Minibinder design against an MPN domain-containing protein from Clytia hemisphaerica

The starting design was a helical minibinder of 70 residues, rich in glutamate and aspartate. It had no reliably predicted position on its target, an MPN domain-containing protein from Clytia hemisphaerica. All structures and outcomes here were computed rather than measured, with each mutation judged by how a model rated the predicted interface.

Target sequence: MASQNTCVKQVLIHPTALFTIIDSYERRNEDAKRVIGTLLGRVEKNGVVEVTNCFTVPHVETQDEVALDKEYAISMLDLHKQASRTEDIVGWFATSDDVTDHSTLIHEYYSIATDNPIHFTVDTQMKNGRMAMKAYVSSTMGVPGGTTGLIFTPIPHQSNTKKLKLSG

Starting binder sequence: SSEDLEEEFETLRAMIRALIRFFQKRGVHEEEVEIIEEVDENIDYDDEEDYEKIEEALEELLDVLFGNPV

Folding the sequences together gives this model.
């Protein structure tokens, strides 16, 4: 019996998931600086993670603290899995230009929720004149006699517009 | 099914128009957005023969989003 150990090498994000991220950012509460949420999809062979859907998760942030509404996240995941049996949690997203200090805490929650979660950032503020998108995986790094840290390692990503099924 | 096709069209229309509004609100990529907006205005979302135009409009918007940084 062989164990499955998927080393994530690439993210394939469906345009509908990307649309949902952008639309959620535009519809966010007026006091929210960004949107955070759960990515849904499938882990494919050869290390490709396909992101087919997503939903936002309410959160509260201060300078030093971030808290996700975990009960909401669990409930919404269950509803999505009932509606689509082929989708499961693959990671999380944030509308940020890059990972932040809070990203480690959020990623730890998602690491409990699924193996090898990805992290996807979407720069909806277009800091460099474009909407930069970045995909990450994490690993742990310890120092001898010290603490263990999380490292986010960037990985390639694509959006497959040419796979939209517009002919019926 | 015809219900699945109608849902797909509504999703694509909503997505194209949301992306157009997103860029217009920020005043970026104005030339590209204006072209796509004109294409959107001439799409008949009830006409299956216009499906290629829908795909092209969305592809153009996503190319703007995923284009190389300068």
């Amino acid at each position: 019996m062989a164990s499955q150990n998927t080393c994530v090498k690439q993210v394939l994000i469906h345009p509908t998931a990307l649309f949902t991220i952008i639309d959620s950012y535009e519809r966010r509460n007026e006091d929210a600086k960004r949107v955070i949420g759960t990515l849904l999809g499938r882990v494919e062979k050869n290390g490709v993670v396909e992101v087919t859907n997503c939903f936002t998760v309410p959160h509260v942030e201060t300078q030093d603290e971030v808290a996700l509404d975990k009960e909401y996240a669990i409930s919404m995941l269950d509803l999505h899995k009932q509606a689509s049996r082929t989708e499961d949690i693959v990671g999380w997203f944030a509308t940020s230009d890059d990972v932040t200090d809070h990203s480690t805490l959020i990623h730890e929650y998602y690491s409990i929720a699924t193996d090898n979660p990805i992290h996807f950032t979407v720069d909806t503020q277009m800091k460099n004149g474009r909407m930069a998108m970045k995909a990450y995986v994490s690993s742990t790094m310890g120092v001898p006699g010290g603490t263990t840290g999380l490292i986010f390692t960037p990985i390639p990503h694509q959006s497959n517009t040419k796979k939209l099924k517009l002919s019926g | 099914s015809s219900e699945d096709l109608e849902e797909e069209f509504e999703t694509l229309r909503a997505m194209i128009r949301a992306l157009i509004r997103f860029f217009q609100k920020r005043g970026v990529h104005e030339e590209e957005v204006e072209i796509i907006e004109e294409v959107d205005e001439n799409i008949d979302y009830d006409d299956e023969e216009d499906y290629e135009k829908i795909e092209e409009a969305l592809e153009e918007l996503l190319d703007v989003l995923f284009g190389n940084p300068v």

Each step was made on the best design so far and compared with it. Mutations always refer to the binder.

Step 1. The combination of M15F, H29L and L62N was disfavored by the calculation. It put an aromatic ring in the first helix, a hydrophobic side chain in the following loop and a polar amide in the third helix. The binder had no dependable placement before or after, so contacts could not explain the result. The starting design was kept.

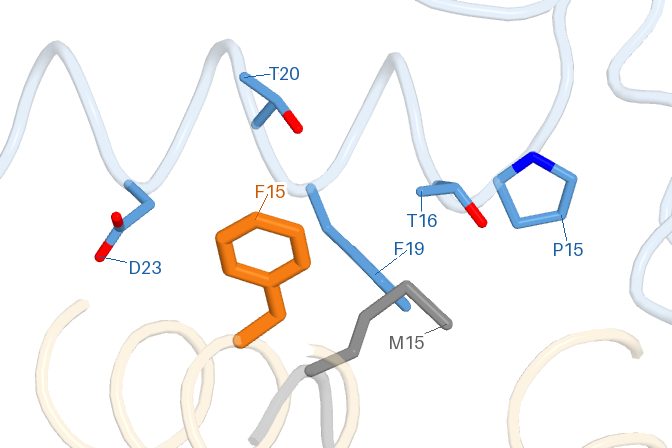
Close-up of M15F with target Pro15, Thr16, Phe19 and Asp23; in the close-ups, the old side chain is gray, the new one orange and the target's residues blue. Throughout, dashed lines are the polar contacts of just the one model drawn; the text goes by what most predictions agree on, which may be fewer bonds.

Step 2. Y51K, in the third helix, was neither favored nor disfavored. Trading an aromatic ring for a flexible, positively charged side chain left the binder's position as uncertain as before, and the mutation was dropped.

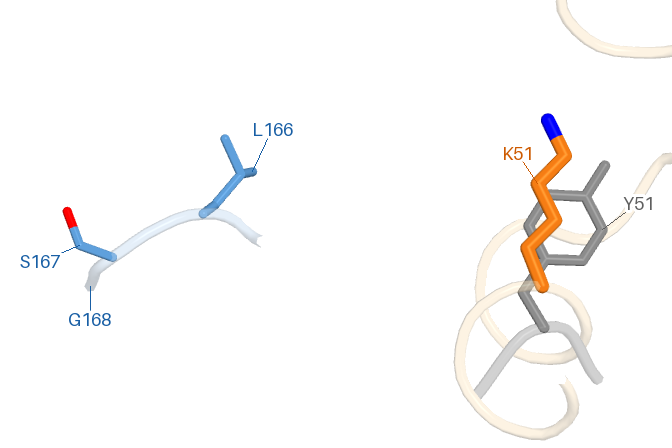
Y51K with target Leu166, Ser167 and Gly168.

Step 3. The calculation was also indifferent to Y51L. An aliphatic side chain settled the binder no better than the tyrosine or lysine had, suggesting that position 51 was not what limited this design. Tyr51 stayed.

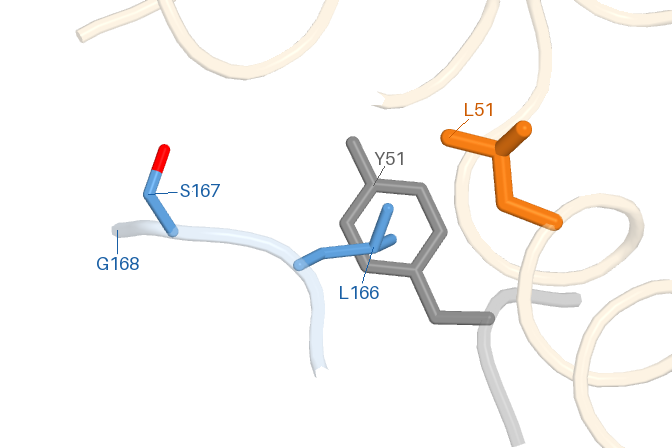
Y51L with target Leu166, Ser167 and Gly168.

Step 4. E8Q in the first helix and L65F in the third together made no appreciable difference. Contacts did appear in this variant: binder Gln8 lay against target Leu166, and the backbone of binder Phe65 hydrogen-bonded to that of target Met131. They brought no overall advantage, and neither mutation was kept.

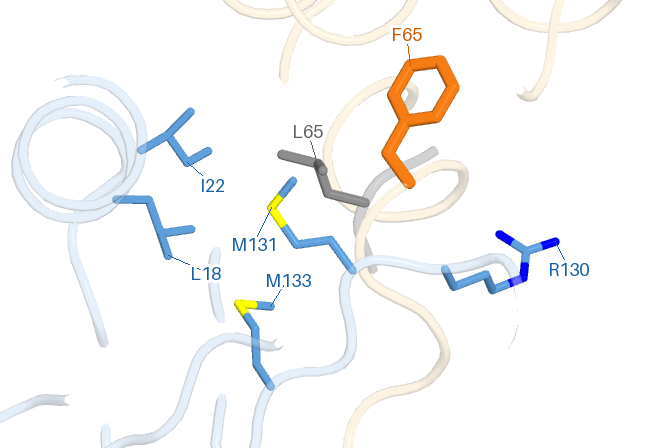
L65F with target Leu18, Ile22, Arg130, Met131 and Met133.

Step 5. M15A with E55D came out about level with the starting design. Both mutations shortened a side chain, one in the first helix and one in the third, where the negative charge was preserved. The binder still found no definite position, and the pair was discarded.

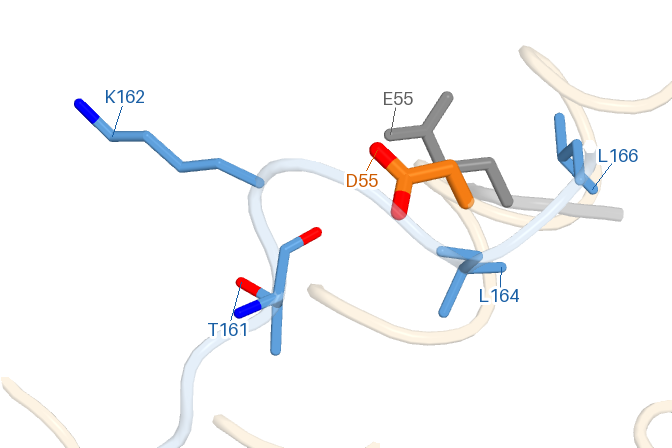
E55D with target Thr161, Lys162, Leu164 and Leu166.

Step 6. L12M, in the first helix, left the calculation essentially unmoved. The longer, more flexible methionine only grazed target Leu164. This exchange of one hydrophobic side chain for another was not carried forward.

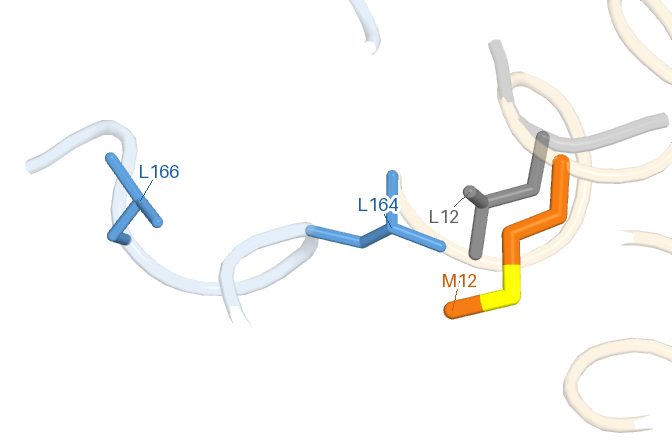
L12M with target Leu164 and Leu166.

Step 7. E52D and F66L, both in the third helix, were strongly favored by the calculation. The binder now had a defined position, with its Leu66 resting against target Met133 and Ser159, while its Asp52 made no lasting contact. Leucine may have fitted this partly hydrophobic spot more easily than a rigid phenyl ring, although neither mutation was tested alone. The double mutant became the best design so far.

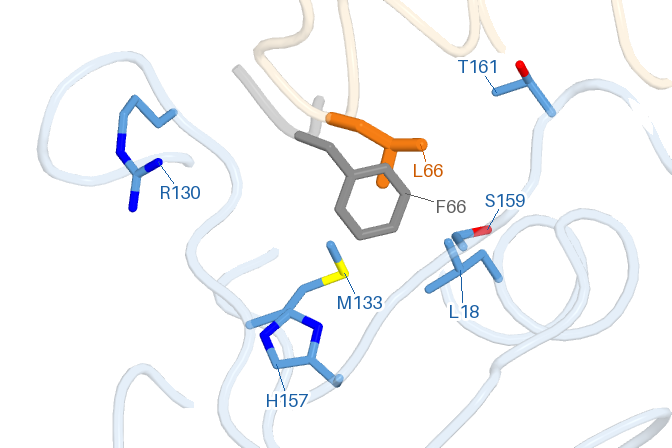
F66L with target Leu18, Arg130, Met133, His157, Ser159 and Thr161.

Step 8. The calculation favored R26N, near the end of the first helix. The arginine had formed a salt bridge with target Glu26 and a hydrogen bond to the backbone of target Thr124, and had touched target Met126. Asparagine kept only the Met126 contact, and binder Val28 lost its own contact with that methionine. In exchange, binder His29 met target Gly129, while binder Leu65 reached Met126 and formed a backbone-to-backbone hydrogen bond with target Met131. The shorter side chain may have let the binder settle better against this target loop, outweighing the lost salt bridge. R26N was carried forward.

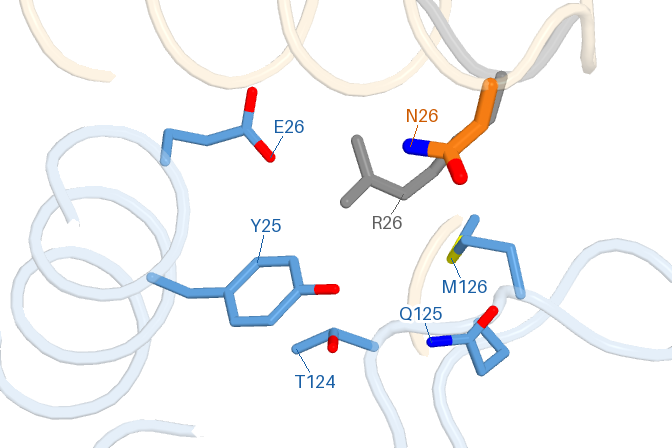
R26N with target Tyr25, Glu26, Thr124, Gln125 and Met126.

Step 9. T11Y and A18I, both in the first helix, were favored as a pair. Neither original residue had touched the target consistently. Binder Tyr11 now brushed target Thr16, and binder Ile18 lay against target Asp23. The larger side chains probably extended the interface along this target helix, though their separate contributions were unknown. Both joined the best design so far.

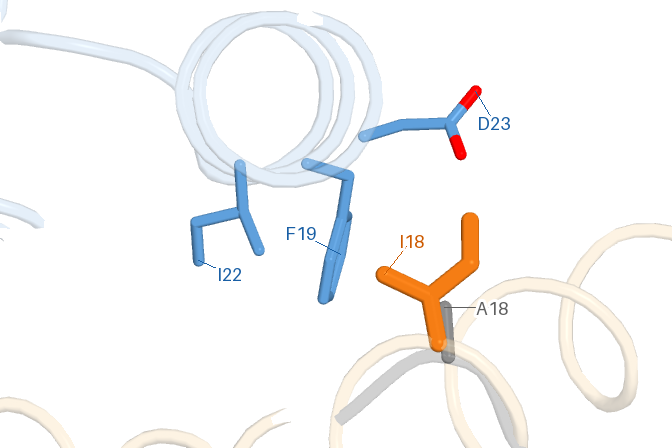
A18I with target Phe19, Ile22 and Asp23.

Step 10. L12Y was neutral in the calculation. Binder Leu12 already contacted target Leu166, and the tyrosine kept that contact while also reaching target Leu164. The added hydrophobic contact brought no evident benefit, so the leucine stayed.

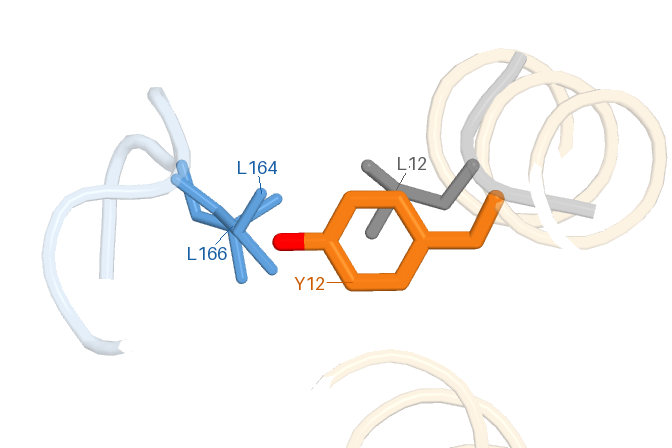
L12Y with target Leu164 and Leu166.

Step 11. Together, K25A, L65F and L66A were strongly disfavored by the calculation. Binder Lys25, in the first helix, had formed a salt bridge with target Glu26. In the third helix, Leu65 had nestled among target Ile22, Met126 and Met131, with a backbone hydrogen bond to Met131, and Leu66 had covered target Leu18 and Met133. The variant could no longer be placed reliably and was rejected. Lost charge pairing, lost hydrophobic surface or the bulkier ring could each have contributed.

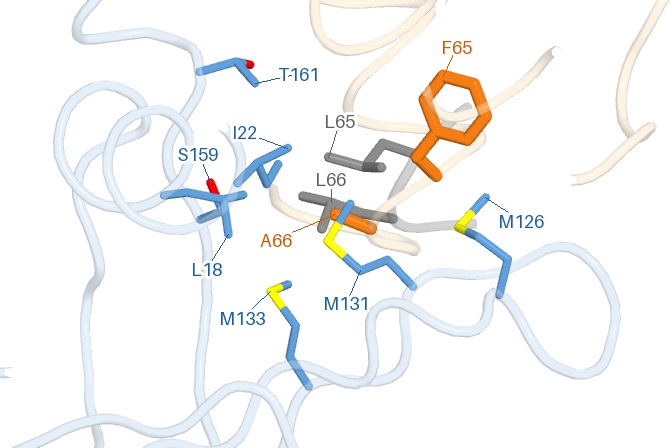
L65F and L66A with target Leu18, Ile22, Met126, Met131 and Met133.

Step 12. The calculation heavily disfavored the combination of E8L, N26F and L58V. Binder Leu8 still touched target Leu166, and Val58, in the third helix, still touched target Phe19 and Leu164. Binder Phe26 added target Gln125 to the existing Met126 contact, and new contacts arose elsewhere with target Thr16, Arg130 and Leu164. However, binder His29 lost both its packing against target Gly129 and its hydrogen bond to that residue's backbone. A large residue at binder position 26 may have disturbed the fit to this loop, consistent with step 8, but it was not tested alone here. None of the mutations was kept.

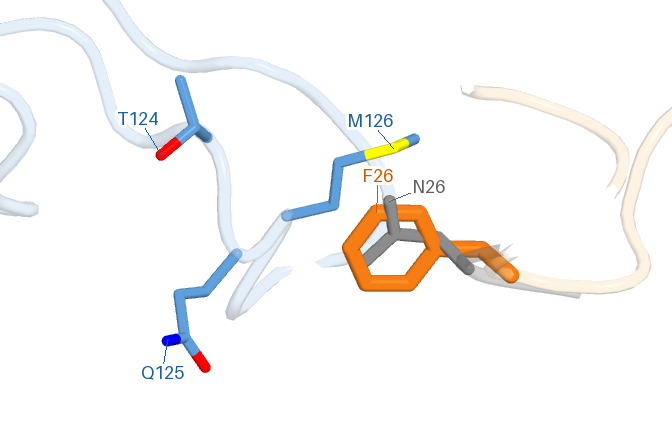
N26F with target Thr124, Gln125 and Met126.

Step 13. I18A with L62V was disfavored. Returning binder position 18 to alanine removed its contact with target Asp23. In the third helix, Leu62 had spanned target Pro15, Phe19 and Thr161, and the shorter valine no longer reached Pro15. Binder Glu55 gained a contact with target Lys165, but this apparently did not make up for trimming the two side chains. Ile18 and Leu62 were retained.

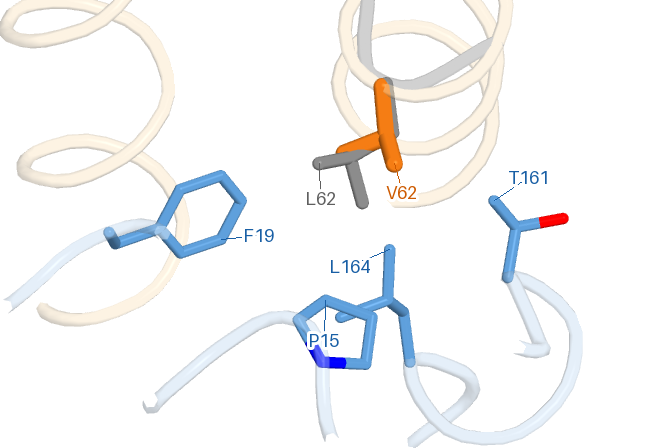
L62V with target Pro15, Phe19, Thr161 and Leu164.

Step 14. The calculation disfavored E8R, F22L and E59G taken together. Binder Arg8 preserved the contact with target Leu166. Binder Phe22, in the first helix, had bridged target Ile22, Glu26, Thr124 and Met126, whereas leucine reached only Ile22 and Met126. Glycine at position 59, in the third helix, gave up a salt bridge with target Lys162. Either loss could have outweighed a new hydrogen bond from binder Asn26 to the backbone of target Thr124. The variant was set aside.

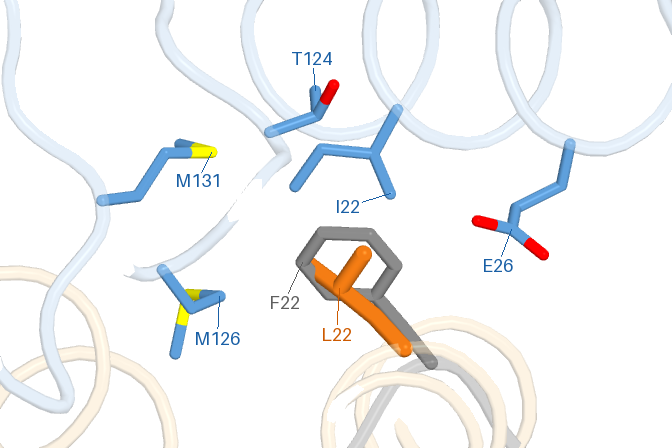
F22L with target Ile22, Glu26, Thr124, Met126 and Met131.

Step 15. M15E, F22V and H29L were, in combination, strongly disfavored by the calculation. The binder lost its defined position, and the mutations were dropped. Glutamate put a charge where binder Met15 had touched target Phe19, valine offered far less surface than the Phe22 ring, and leucine lacked the polar ring with which His29 could bond to the backbone of target Gly129. Any of these could have been responsible.

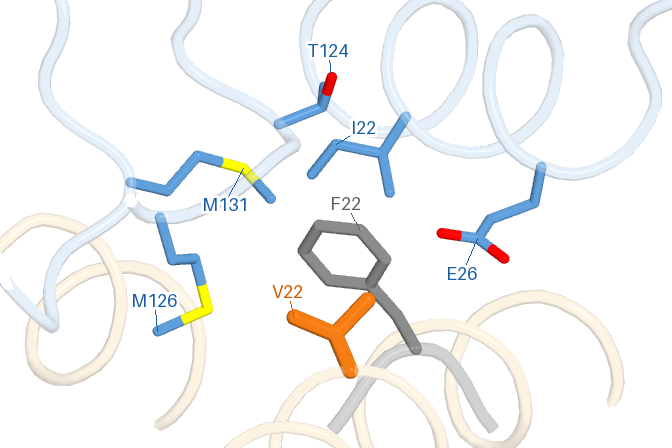
F22V with target Ile22, Glu26, Thr124, Met126 and Met131.

Step 16. The pair E55D and L62K was also heavily disfavored. Binder Glu55 had only skimmed target Leu166, whereas Leu62 had sat against target Pro15, Phe19 and Thr161. The variant had no reliable placement. A charge on that largely nonpolar patch seemed the likelier cause, though the two mutations were not separated. Neither was kept.

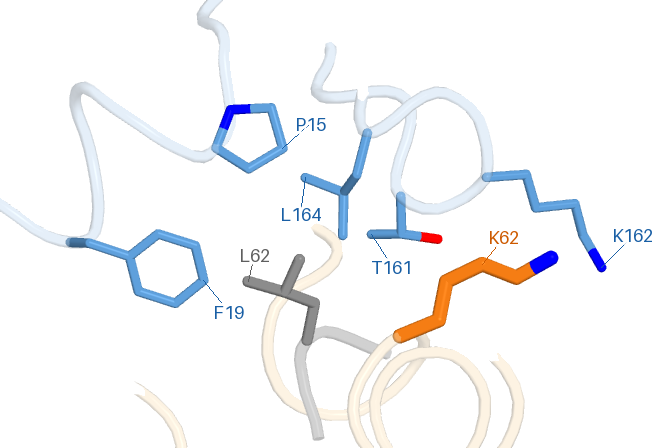
L62K, with the variant laid onto the earlier design's pose, shown with target Pro15, Phe19, Thr161, Lys162 and Leu164.

Step 17. K25N, L58F and L62Q were jointly disfavored by the calculation. Binder Asn25 still touched target Glu26, but with a hydrogen bond in place of the salt bridge. Binder Phe58 contacted target Phe19 and Leu164, as the leucine had, while Gln62 lost target Pro15. Elsewhere, binder Phe22 gained target Met131, and binder Asp63 lost its hydrogen bond to target Thr161. The missing charge pair and the more polar residue at position 62 were both plausible causes. The best design so far was unchanged.

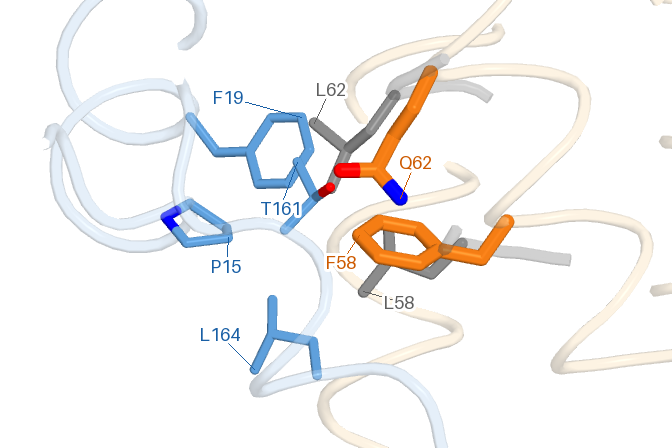
L62Q and L58F with target Pro15, Phe19, Thr161 and Leu164.

Step 18. The calculation favored M15G, D63N and N68L together. Binder Gly15 kept only a trace of the methionine's contact with target Phe19, and binder Leu62 lost its contact with that ring. In the third helix, Asn63 preserved the hydrogen bond to target Thr161 without the aspartate's charge or its wider contact. In the loop beyond, Leu68 lightly touched target Ser159 and Thr161, where asparagine had grazed only Thr161. These contacts did not explain the improvement. All three mutations were carried forward.

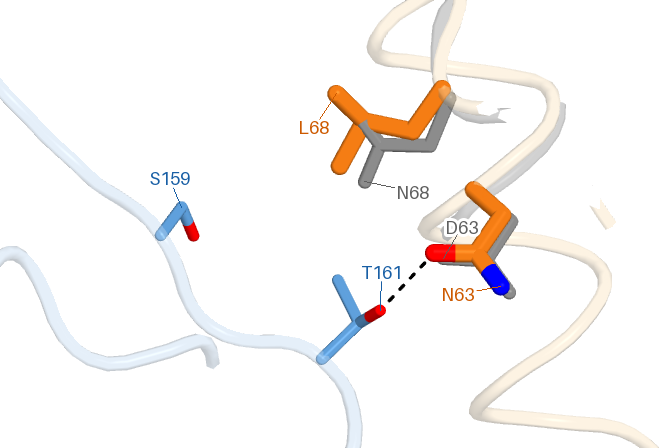
D63N and N68L with target Ser159 and Thr161.

The design from step 18 was the best overall. It carried T11Y, M15G, A18I, R26N, E52D, D63N, F66L and N68L. The calculation strongly favored it over the start and predicted its interface with confidence, although whether it really binds remained unknown.

Final binder sequence: SSEDLEEEFEYLRAGIRILIRFFQKNGVHEEEVEIIEEVDENIDYDDEEDYDKIEEALEELLNVLLGLPV

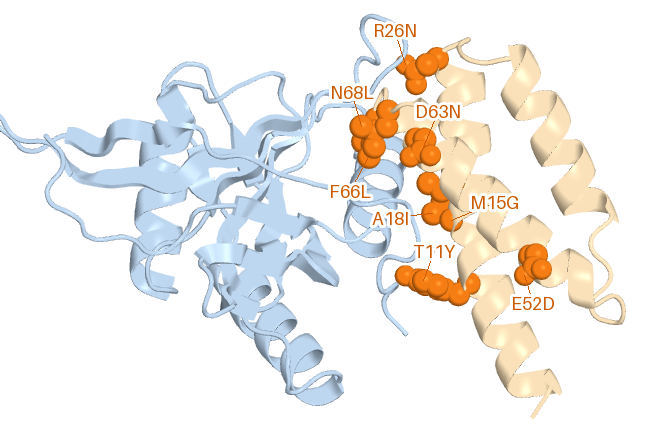
The whole final complex, with the target pale blue, the binder pale orange and the side chains that differ from the start as orange spheres.

For this target, the predictions favored a hydrophobic face formed by the binder's first and third helices. In the first, an aromatic Phe22 spanned the target's Ile22 and Met126, with binder Phe23 also on Met126, Ile18 on target Ile22 and Asp23, and Leu12 on target Leu166. Binder Leu19 and Leu58 covered target Phe19. Leucine also suited binder position 62 against target Pro15, position 65 against Ile22, Met126 and Met131, and position 66 against Leu18 and Met133.

Around this face, the favored design had a positive Lys25 paired with target Glu26, though also close to the like charge of target Arg28, and a negative Glu59 beside target Lys162. Binder Tyr11, His29 and Asn63 supplied hydrogen bonds to target Thr16, the Gly129 backbone and Thr161, respectively, and the backbone of Leu65 bonded to that of target Met131. The clearest single preference was for compact asparagine over arginine at binder position 26, even at the cost of a salt bridge.

The predictions argued against bulk at binder position 26, smaller residues at 18 and 22, shorter, polar or charged residues at 62, and giving up Lys25 or His29. Most of these cautions came from combined mutations, so they were less certain for any one position.